# Side-chain replacements in a minibinder against a DUF1353 protein

The target was a DUF1353 domain-containing protein.

Target sequence: MDQQERIVYLSAWQADLGSALFISLTDSFYCLPVVIDSRLEKPDQMAVLQDVLVELADHKLLLIPANFVTDCHSTPPWSQSTLPAYDNLTNLAAVAHDRLYMEWEEFANLYEDLKALGEIAARAYADGVYYELMERFKPGSFRNKLYYAAVRLFGWRNWRKFRKQPETG

Starting binder sequence: MSEMLAASILYMQKMLAIGETMQLNRPDADPADIAQTREYIRQVNDPNFDKSKVQEILDFIAYLKEKLA

Computed backbone of the complex, before any changes:
């Protein structure tokens, strides 16, 4: 039997607070520091504690900034026995997907091929990032296909919600 | 400058610096690749960095990572 090693979160948390965490295309695991804060509006929300820069399959870089609020996969309560809202291996994919839905324009402005996309293709790109990140860290899981199918079929409501928000500078 | 652009510039600066060092430590490094690395280092450190170059530089970094692996 293997000797059990304790993961030391406190050291990693303290050491990295002043800089962005980088998650590469070839990483097989990640650490996503989050805080549970009683002042968050909804009971199942958390905030990203530190900037996280994610390398995507086409080598584009996605920034998830510190203080970004998320409830991860955001699955309906009636579905959560099959599709949990939180999964250690796929939480990053869910957070990245939320980030792309909420701030698509900021991300797409850096890349000529993304600026050229219409809304349907843009949402498809964001959903593709979701699926690729789930497969990166939980390869071959059938749940990844179910999460992906759910956002392909029903994600348009959340997508449209964030396109209507007031302009930011 | 947007936060996402700033984070991307910092990444490129760090990765190009690492890539230059790795190439200089290899006798088989392509001199053209070293020259291109140094030119991109100059560009990403320029306060007037042309953000239309972001994808091109990221693609080059990916190329270096694979070649120098």
């Amino acid at each position: 039997m293997d000797q059990q090693e304790r993961i030391v979160y406190l050291s990693a948390w303290q050491a990295d607070l002043g800089s962005a965490l980088f998650i590469s295309l070839t990483d097989s695991f990640y650490c996503l520091p989050v805080v549970i804060d009683s002042r968050l509006e909804k009971p199942d929300q958390m905030a990203v504690l530190q900037d996280v820069l994610v390398e995507l399959a086409d080598h584009k870089l996605l920034l998830i900034p510190a203080n970004f609020v998320t409830d991860c996969h955001s699955t309906p309560p009636w579905s959560q026995s099959t599709l949990p809202a939180y999964d250690n291996l796929t939480n990053l994919a869910a957070v990245a997907h939320d980030r792309l839905y909420m701030e698509w324009e900021e991300f797409a402005n850096l890349y000529e091929d993304l600026k050229a996309l219409g809304e349907i293709a843009a949402r498809a790109y964001a959903d593709g990032v979701y699926y690729e990140l789930m497969e990166r860290f939980k390869p071959g899981s059938f749940r990844n296909k179910l999460y992906y199918a759910a956002v392909r079929l029903f994600g348009w409501r959340n997508w449209r919600k964030f396109r209507k928000q007031p302009e930011t500078g | 400058m947007s936060e996402m652009l700033a984070a991307s510039i910092l990444y490129m600066q760090k990765m190009l610096a690492i890539g230059e060092t790795m190439q200089l430590n290899r006798p088989d490094a392509d001199p053209a690749d070293i020259a291109q690395t140094r030119e991109y280092i100059r560009q990403v450190n320029d306060p007037n960095f042309d953000k239309s170059k972001v994808q091109e530089i990221l693609d080059f970094i990916a190329y270096l990572k694979e070649k120098l692996a």

Every structure and outcome described here was computed rather than measured.

## Step 1: E3→K

The first replacement, E3→K in the binder's helix 1, was computed to be favorable. The glutamate had only grazed target L63, P65 and E106. The lysine formed a salt bridge with target D51 and rested against L63, while binder K14 gained contact with target D16. A positive charge probably suited this acidic neighborhood, and K3 entered the working design.

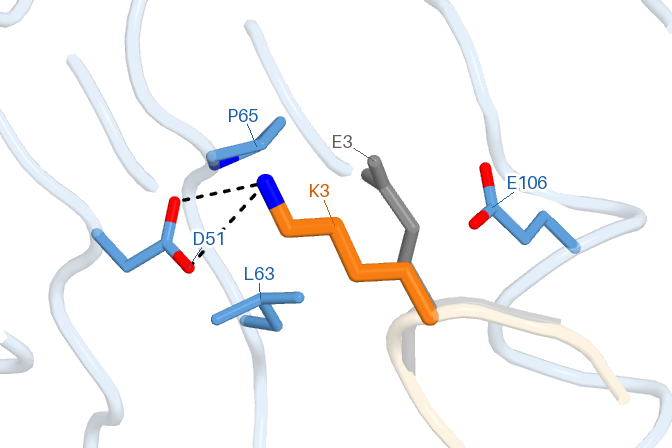
E3→K is shown with the old side chain in gray, the new one in orange, and target D51, L63, P65 and E106 in blue. These views use one predicted model apiece and draw its polar contacts as dashes; the text counts only contacts that most of the models share.

## Step 2: D59→N

In helix 3, D59→N was also computed to be favorable, and it was kept. Both side chains merely brushed target D58 and H59, so the contacts did not explain the gain. Removing a negative charge near target D58 may have eased repulsion.

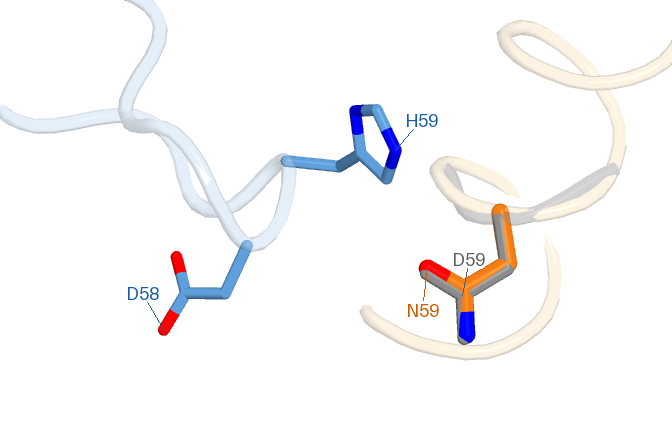
D59→N is shown beside target D58 and H59.

## Step 3: Q43→M

Q43→M, in helix 2, came out neutral and was not adopted. Neither side chain made lasting contact with the target. Binder Y11 lost contact with target L53, and binder L58 with target H59, at no apparent cost.

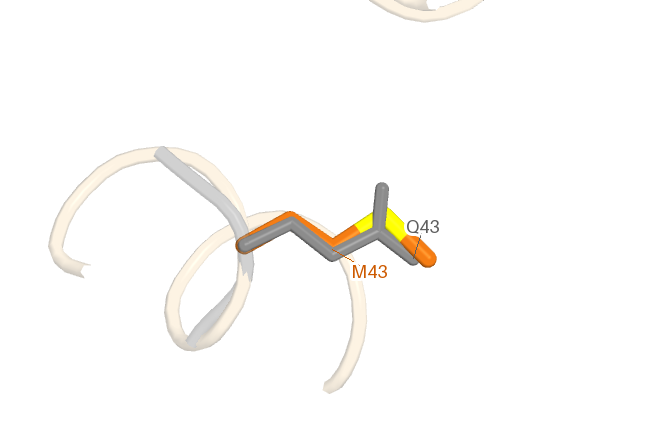
Q43→M is shown with no target residue near enough to draw.

## Step 4: Y11→N

Back in helix 1, Y11→N was computed to be strongly unfavorable. The tyrosine had nestled among target L17, F22, L53 and L61, and with asparagine the binder could not be placed reliably. A short polar side chain presumably could not cover this hydrophobic patch as the ring had.

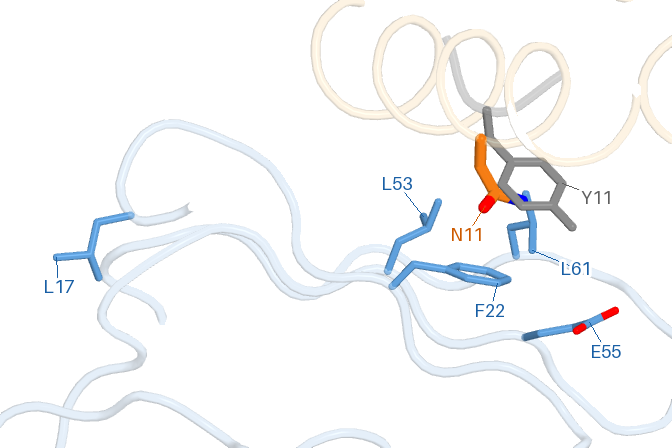
Y11→N is shown with target L17, F22, L53, E55 and L61.

## Step 5: L5→I + M22→I + K65→M

The prediction for L5→I + M22→I + K65→M was highly unfavorable. Binder position 5 still met target L110. Binder M22 had lain against target A12 and W13, and binder K65 against W13, but neither successor held a stable contact. Those losses may have mattered, though no single replacement could be blamed.

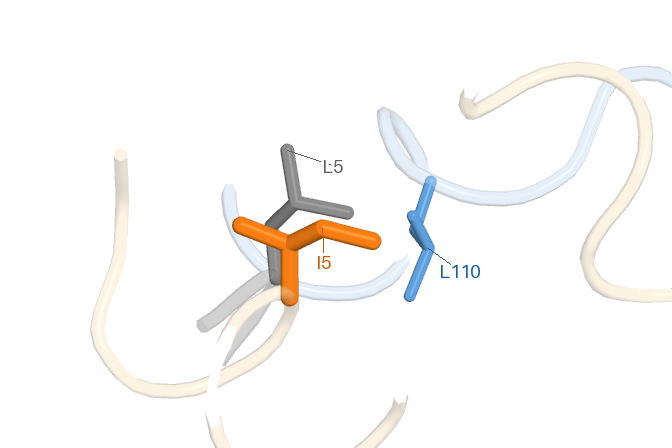
L5→I is shown beside target L110.

## Step 6: Y11→E + M22→L + L64→M

Together, Y11→E + M22→L + L64→M were computed to be very unfavorable. No dependable binding arrangement emerged. Binder M22 and L64 had both touched target W13, while binder Y11 had covered the hydrophobic patch. Given step 4, trading that ring for a charge was a plausible cause, although it was not isolated.

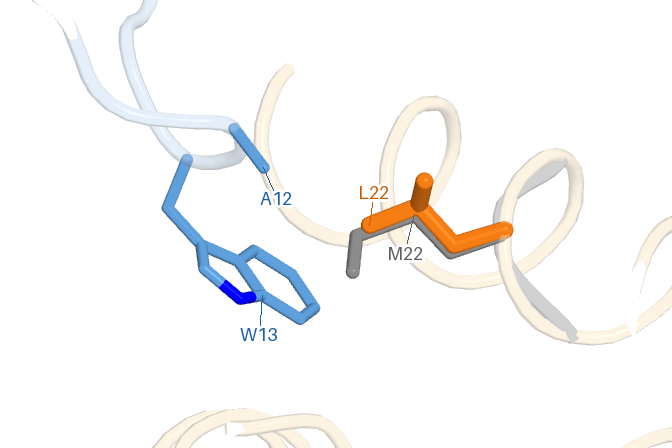
M22→L is shown with target A12 and W13, with the variant overlaid on the working design's pose.

## Step 7: A7→G

A7→G, in helix 1, was computed to be sharply unfavorable. The alanine had sat against target L63, whereas glycine only skimmed target L53, and binder Y11 lost its own contact with L53. That last loss had been harmless in step 3, so the missing methyl group and glycine's tendency to destabilize helices were likelier explanations.

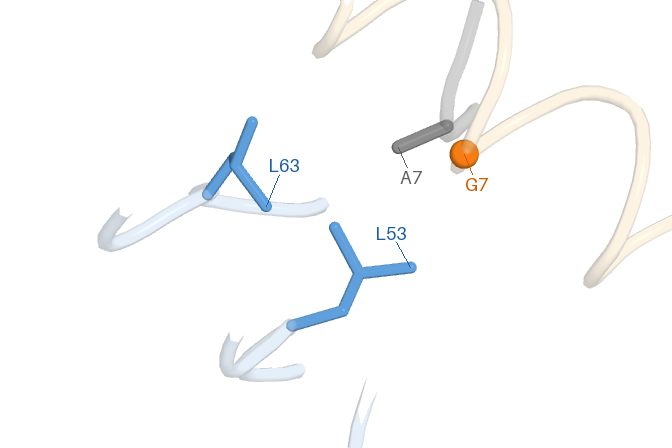
A7→G is shown with target L53 and L63.

## Step 8: K14→A

Further along helix 1, K14→A gave a strongly unfavorable prediction. The lysine had lightly touched target A15, D16 and L17, and alanine kept only the faint contacts with A15 and L17. So small a difference hardly explained so large an effect, but the lysine's attraction to the acidic D16 may have counted even without a salt bridge.

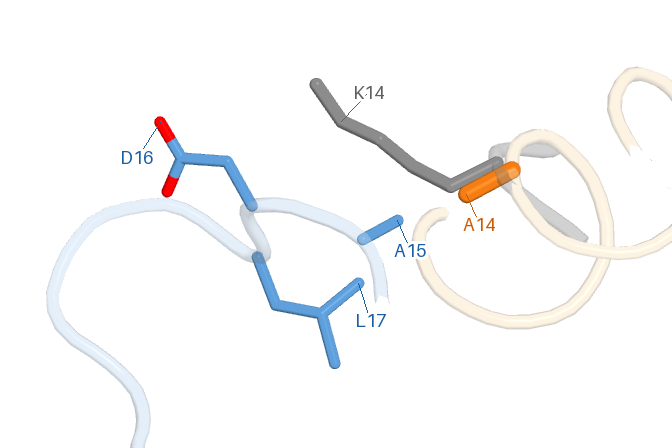
K14→A is shown near target A15, D16 and L17.

## Step 9: S8→D + L58→F + L68→F

The combination S8→D + L58→F + L68→F was computed to be highly unfavorable, and it left the binder's placement uncertain. Binder S8 had bordered target L61 and L110, binder L58 had fitted against target H59, L61 and Y111, and binder L68 had met target W13. A charge beside leucines, or crowding by either new ring, could have been responsible.

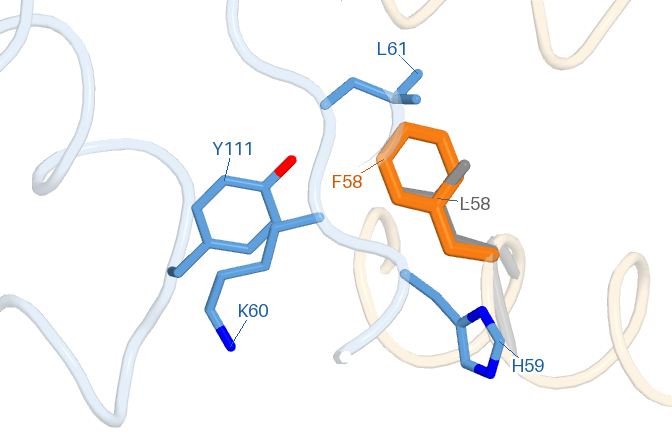
L58→F is shown with target H59, K60, L61 and Y111, with the variant superimposed on the working design's pose.

## Step 10: A62→L

In helix 3, A62→L was computed to be unfavorable by a wide margin. Both side chains leaned on target H59, and binder Y11 again lost target L53. The contacts left the penalty largely unexplained, though the bulkier leucine may have kept the helix from seating closely.

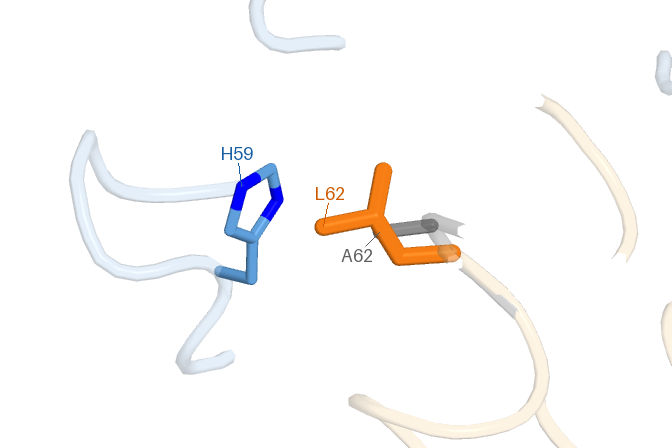
A62→L is shown beside target H59.

## Step 11: L10→F + G19→E + L58→N

For L10→F + G19→E + L58→N, the computed outcome was strongly unfavorable. Binder L10 had rested on target L17 and binder G19 had grazed target W13, but the variant gave no trustworthy complex for comparison. Putting polar asparagine where binder L58 had met target L61 and Y111 was one possible cause among the three.

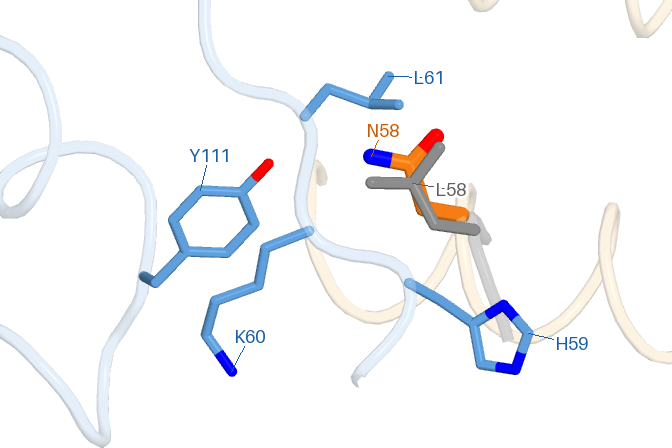
L58→N is shown with target H59, K60, L61 and Y111.

## Step 12: K3→L + Y11→E + K14→M

K3→L + Y11→E + K14→M was computed to be very unfavorable, with no reliable placement. It removed the binder's partner for target D51, its ring on the hydrophobic patch and its positive charge near target D16. Earlier steps suggested that each mattered, but their shares could not be separated.

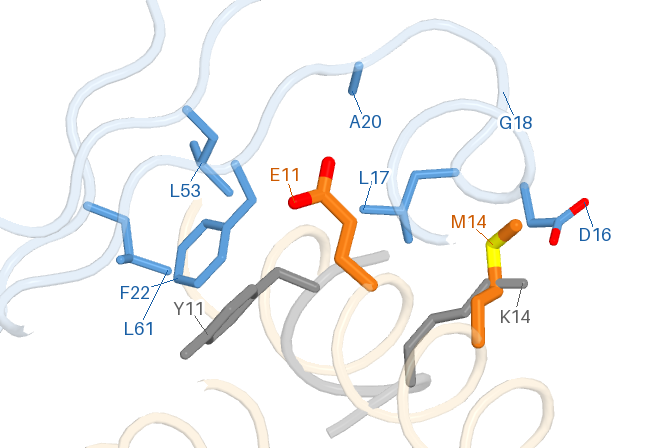
Y11→E + K14→M are shown with target D16, L17, G18, A20, F22, L53 and L61.

## Step 13: Y11→I + G19→A + L58→F

Next, Y11→I + G19→A + L58→F drew a highly unfavorable prediction and no convincing complex. Binder G19 had been marginal to the interface, whereas binder Y11 and L58 had shared target L61. Reshaping both may have spoiled the fit, even with hydrophobic side chains. The working design remained that of step 2.

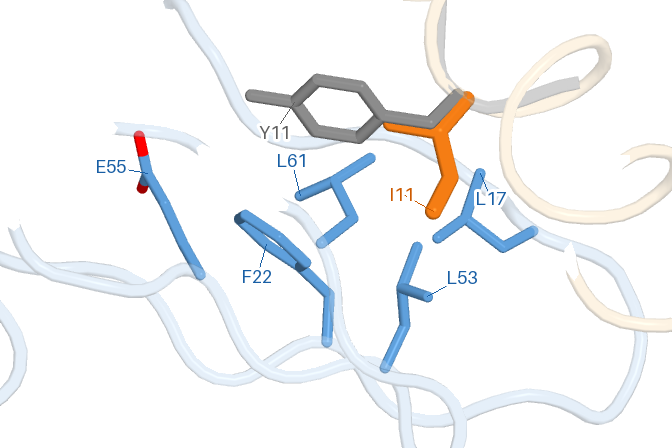
Y11→I is shown with target L17, F22, L53, E55 and L61, with the variant overlaid on the working design's pose.

## Step 14: G19→A + M22→I + V54→I

G19→A + M22→I + V54→I was computed to be favorable, and all three joined the working design. Binder A19 settled against target W13, which glycine had only brushed. Binder I22 kept contact with target W13 but not A12, and binder I54 met target Y111 as valine had.

A steadier helix 1 or fuller packing against the two target rings could have helped, but no replacement was tested alone. G19→A and M22→I had both appeared in unfavorable combinations, so a group's result was a poor guide to its members.

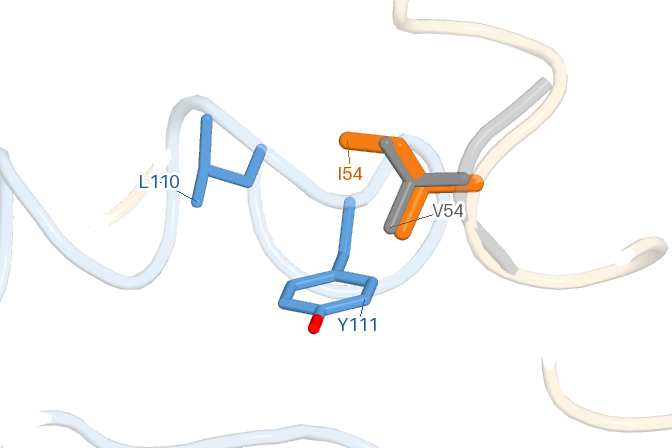
V54→I is shown beside target L110 and Y111.

## Step 15: I18→L

I18→L, in helix 1, was computed to be neutral and was set aside. Either isomer lay against target W13, which suggested some tolerance for shape. Binder K65 gained a salt bridge with target E55, while binder Y11 lost contact with target L17.

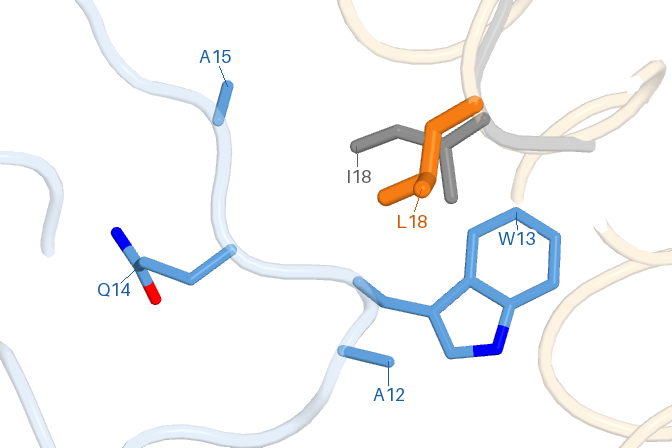
I18→L is shown with target A12, W13, Q14 and A15.

## Step 16: L5→E + I18→W + L64→V

The set L5→E + I18→W + L64→V was computed to be unfavorable and was dropped. Binder E5 still reached target L110, now placing a charge against a hydrophobic side chain. Binder W18 and V64 made no lasting contact, and binder A19, I22 and K65 all parted from target W13, although K65 bridged to target E55. The new charge or the rearrangement around W13 may have contributed.

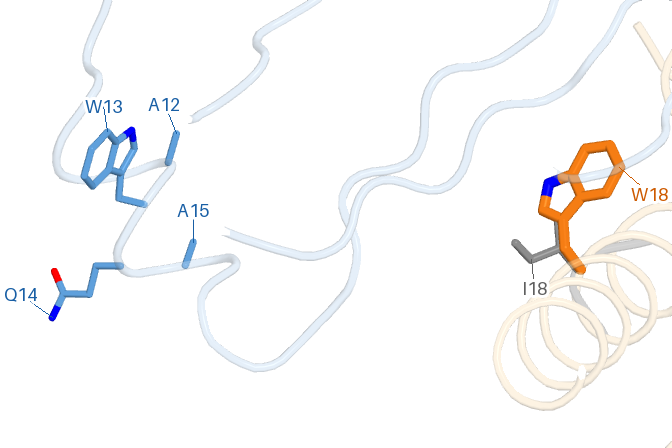
I18→W is shown with target A12, W13, Q14 and A15.

## Step 17: A19→F

A19→F left the prediction essentially unchanged and was not kept. Unlike alanine, phenylalanine did not stay against target W13, and binder M15, I18 and I22 lost that contact too. A salt bridge from binder K65 to target E55 may have compensated, or this packing on W13 may have been dispensable.

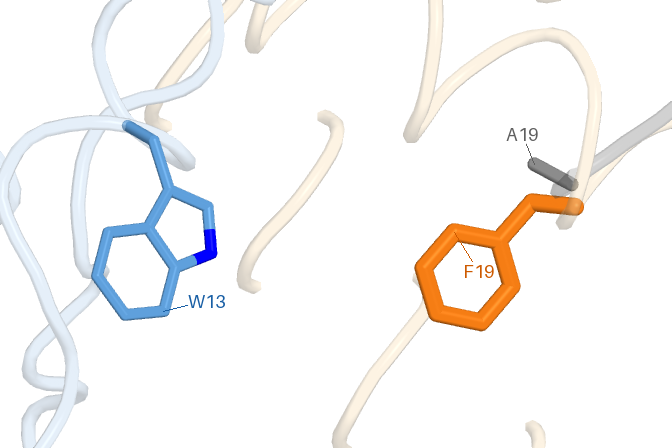
A19→F is shown beside target W13.

## E3→K + G19→A + M22→I + V54→I + D59→N

The best design overall was the working design from step 14. It was computed to be far more favorable than the start, and its interface was predicted with confidence.

Final binder sequence: MSKMLAASILYMQKMLAIAETIQLNRPDADPADIAQTREYIRQVNDPNFDKSKIQEILNFIAYLKEKLA

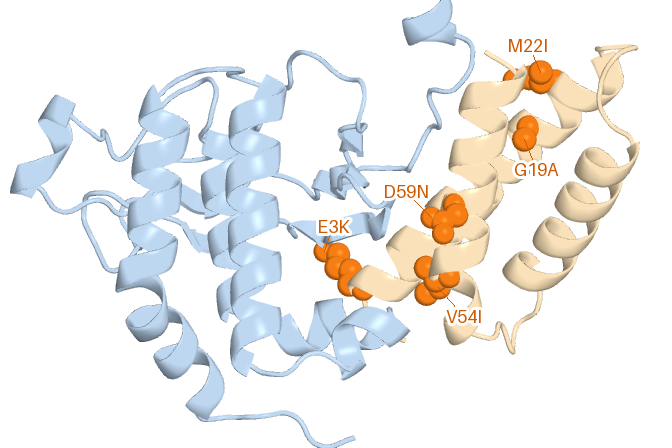
The final complex is shown with the target in pale blue, the binder in pale orange and the side chains that differ from the start as orange spheres.

## What the predictions favored against this target

The predictions favored a closely fitted hydrophobic face built from helices 1 and 3. At its center, aromatic binder Y11 covered target L17, F22, L53 and L61, and binder L58 met target H59, L61 and Y111. Every variant altering either was strongly unfavorable, although only Y11 was replaced alone. Alanine suited binder positions 7 and 62, against target L63 and H59 respectively.

Around that center, binder M4 and L5 lay on target L110, and binder I54 on target Y111. Binder Q55, which was never varied, hydrogen-bonded to target K60 and the backbone of D58. Nonpolar binder M15, I18, A19 and I22 gathered at target W13, though their importance was less certain.

Near the target's acidic residues, the predictions favored lysine at binder position 3 for D51, lysine at 14 near D16, and neutral asparagine at 59 beside D58. They argued against removing the ring at binder position 11, trimming K14 to alanine, or placing glycine at 7 or leucine at 62.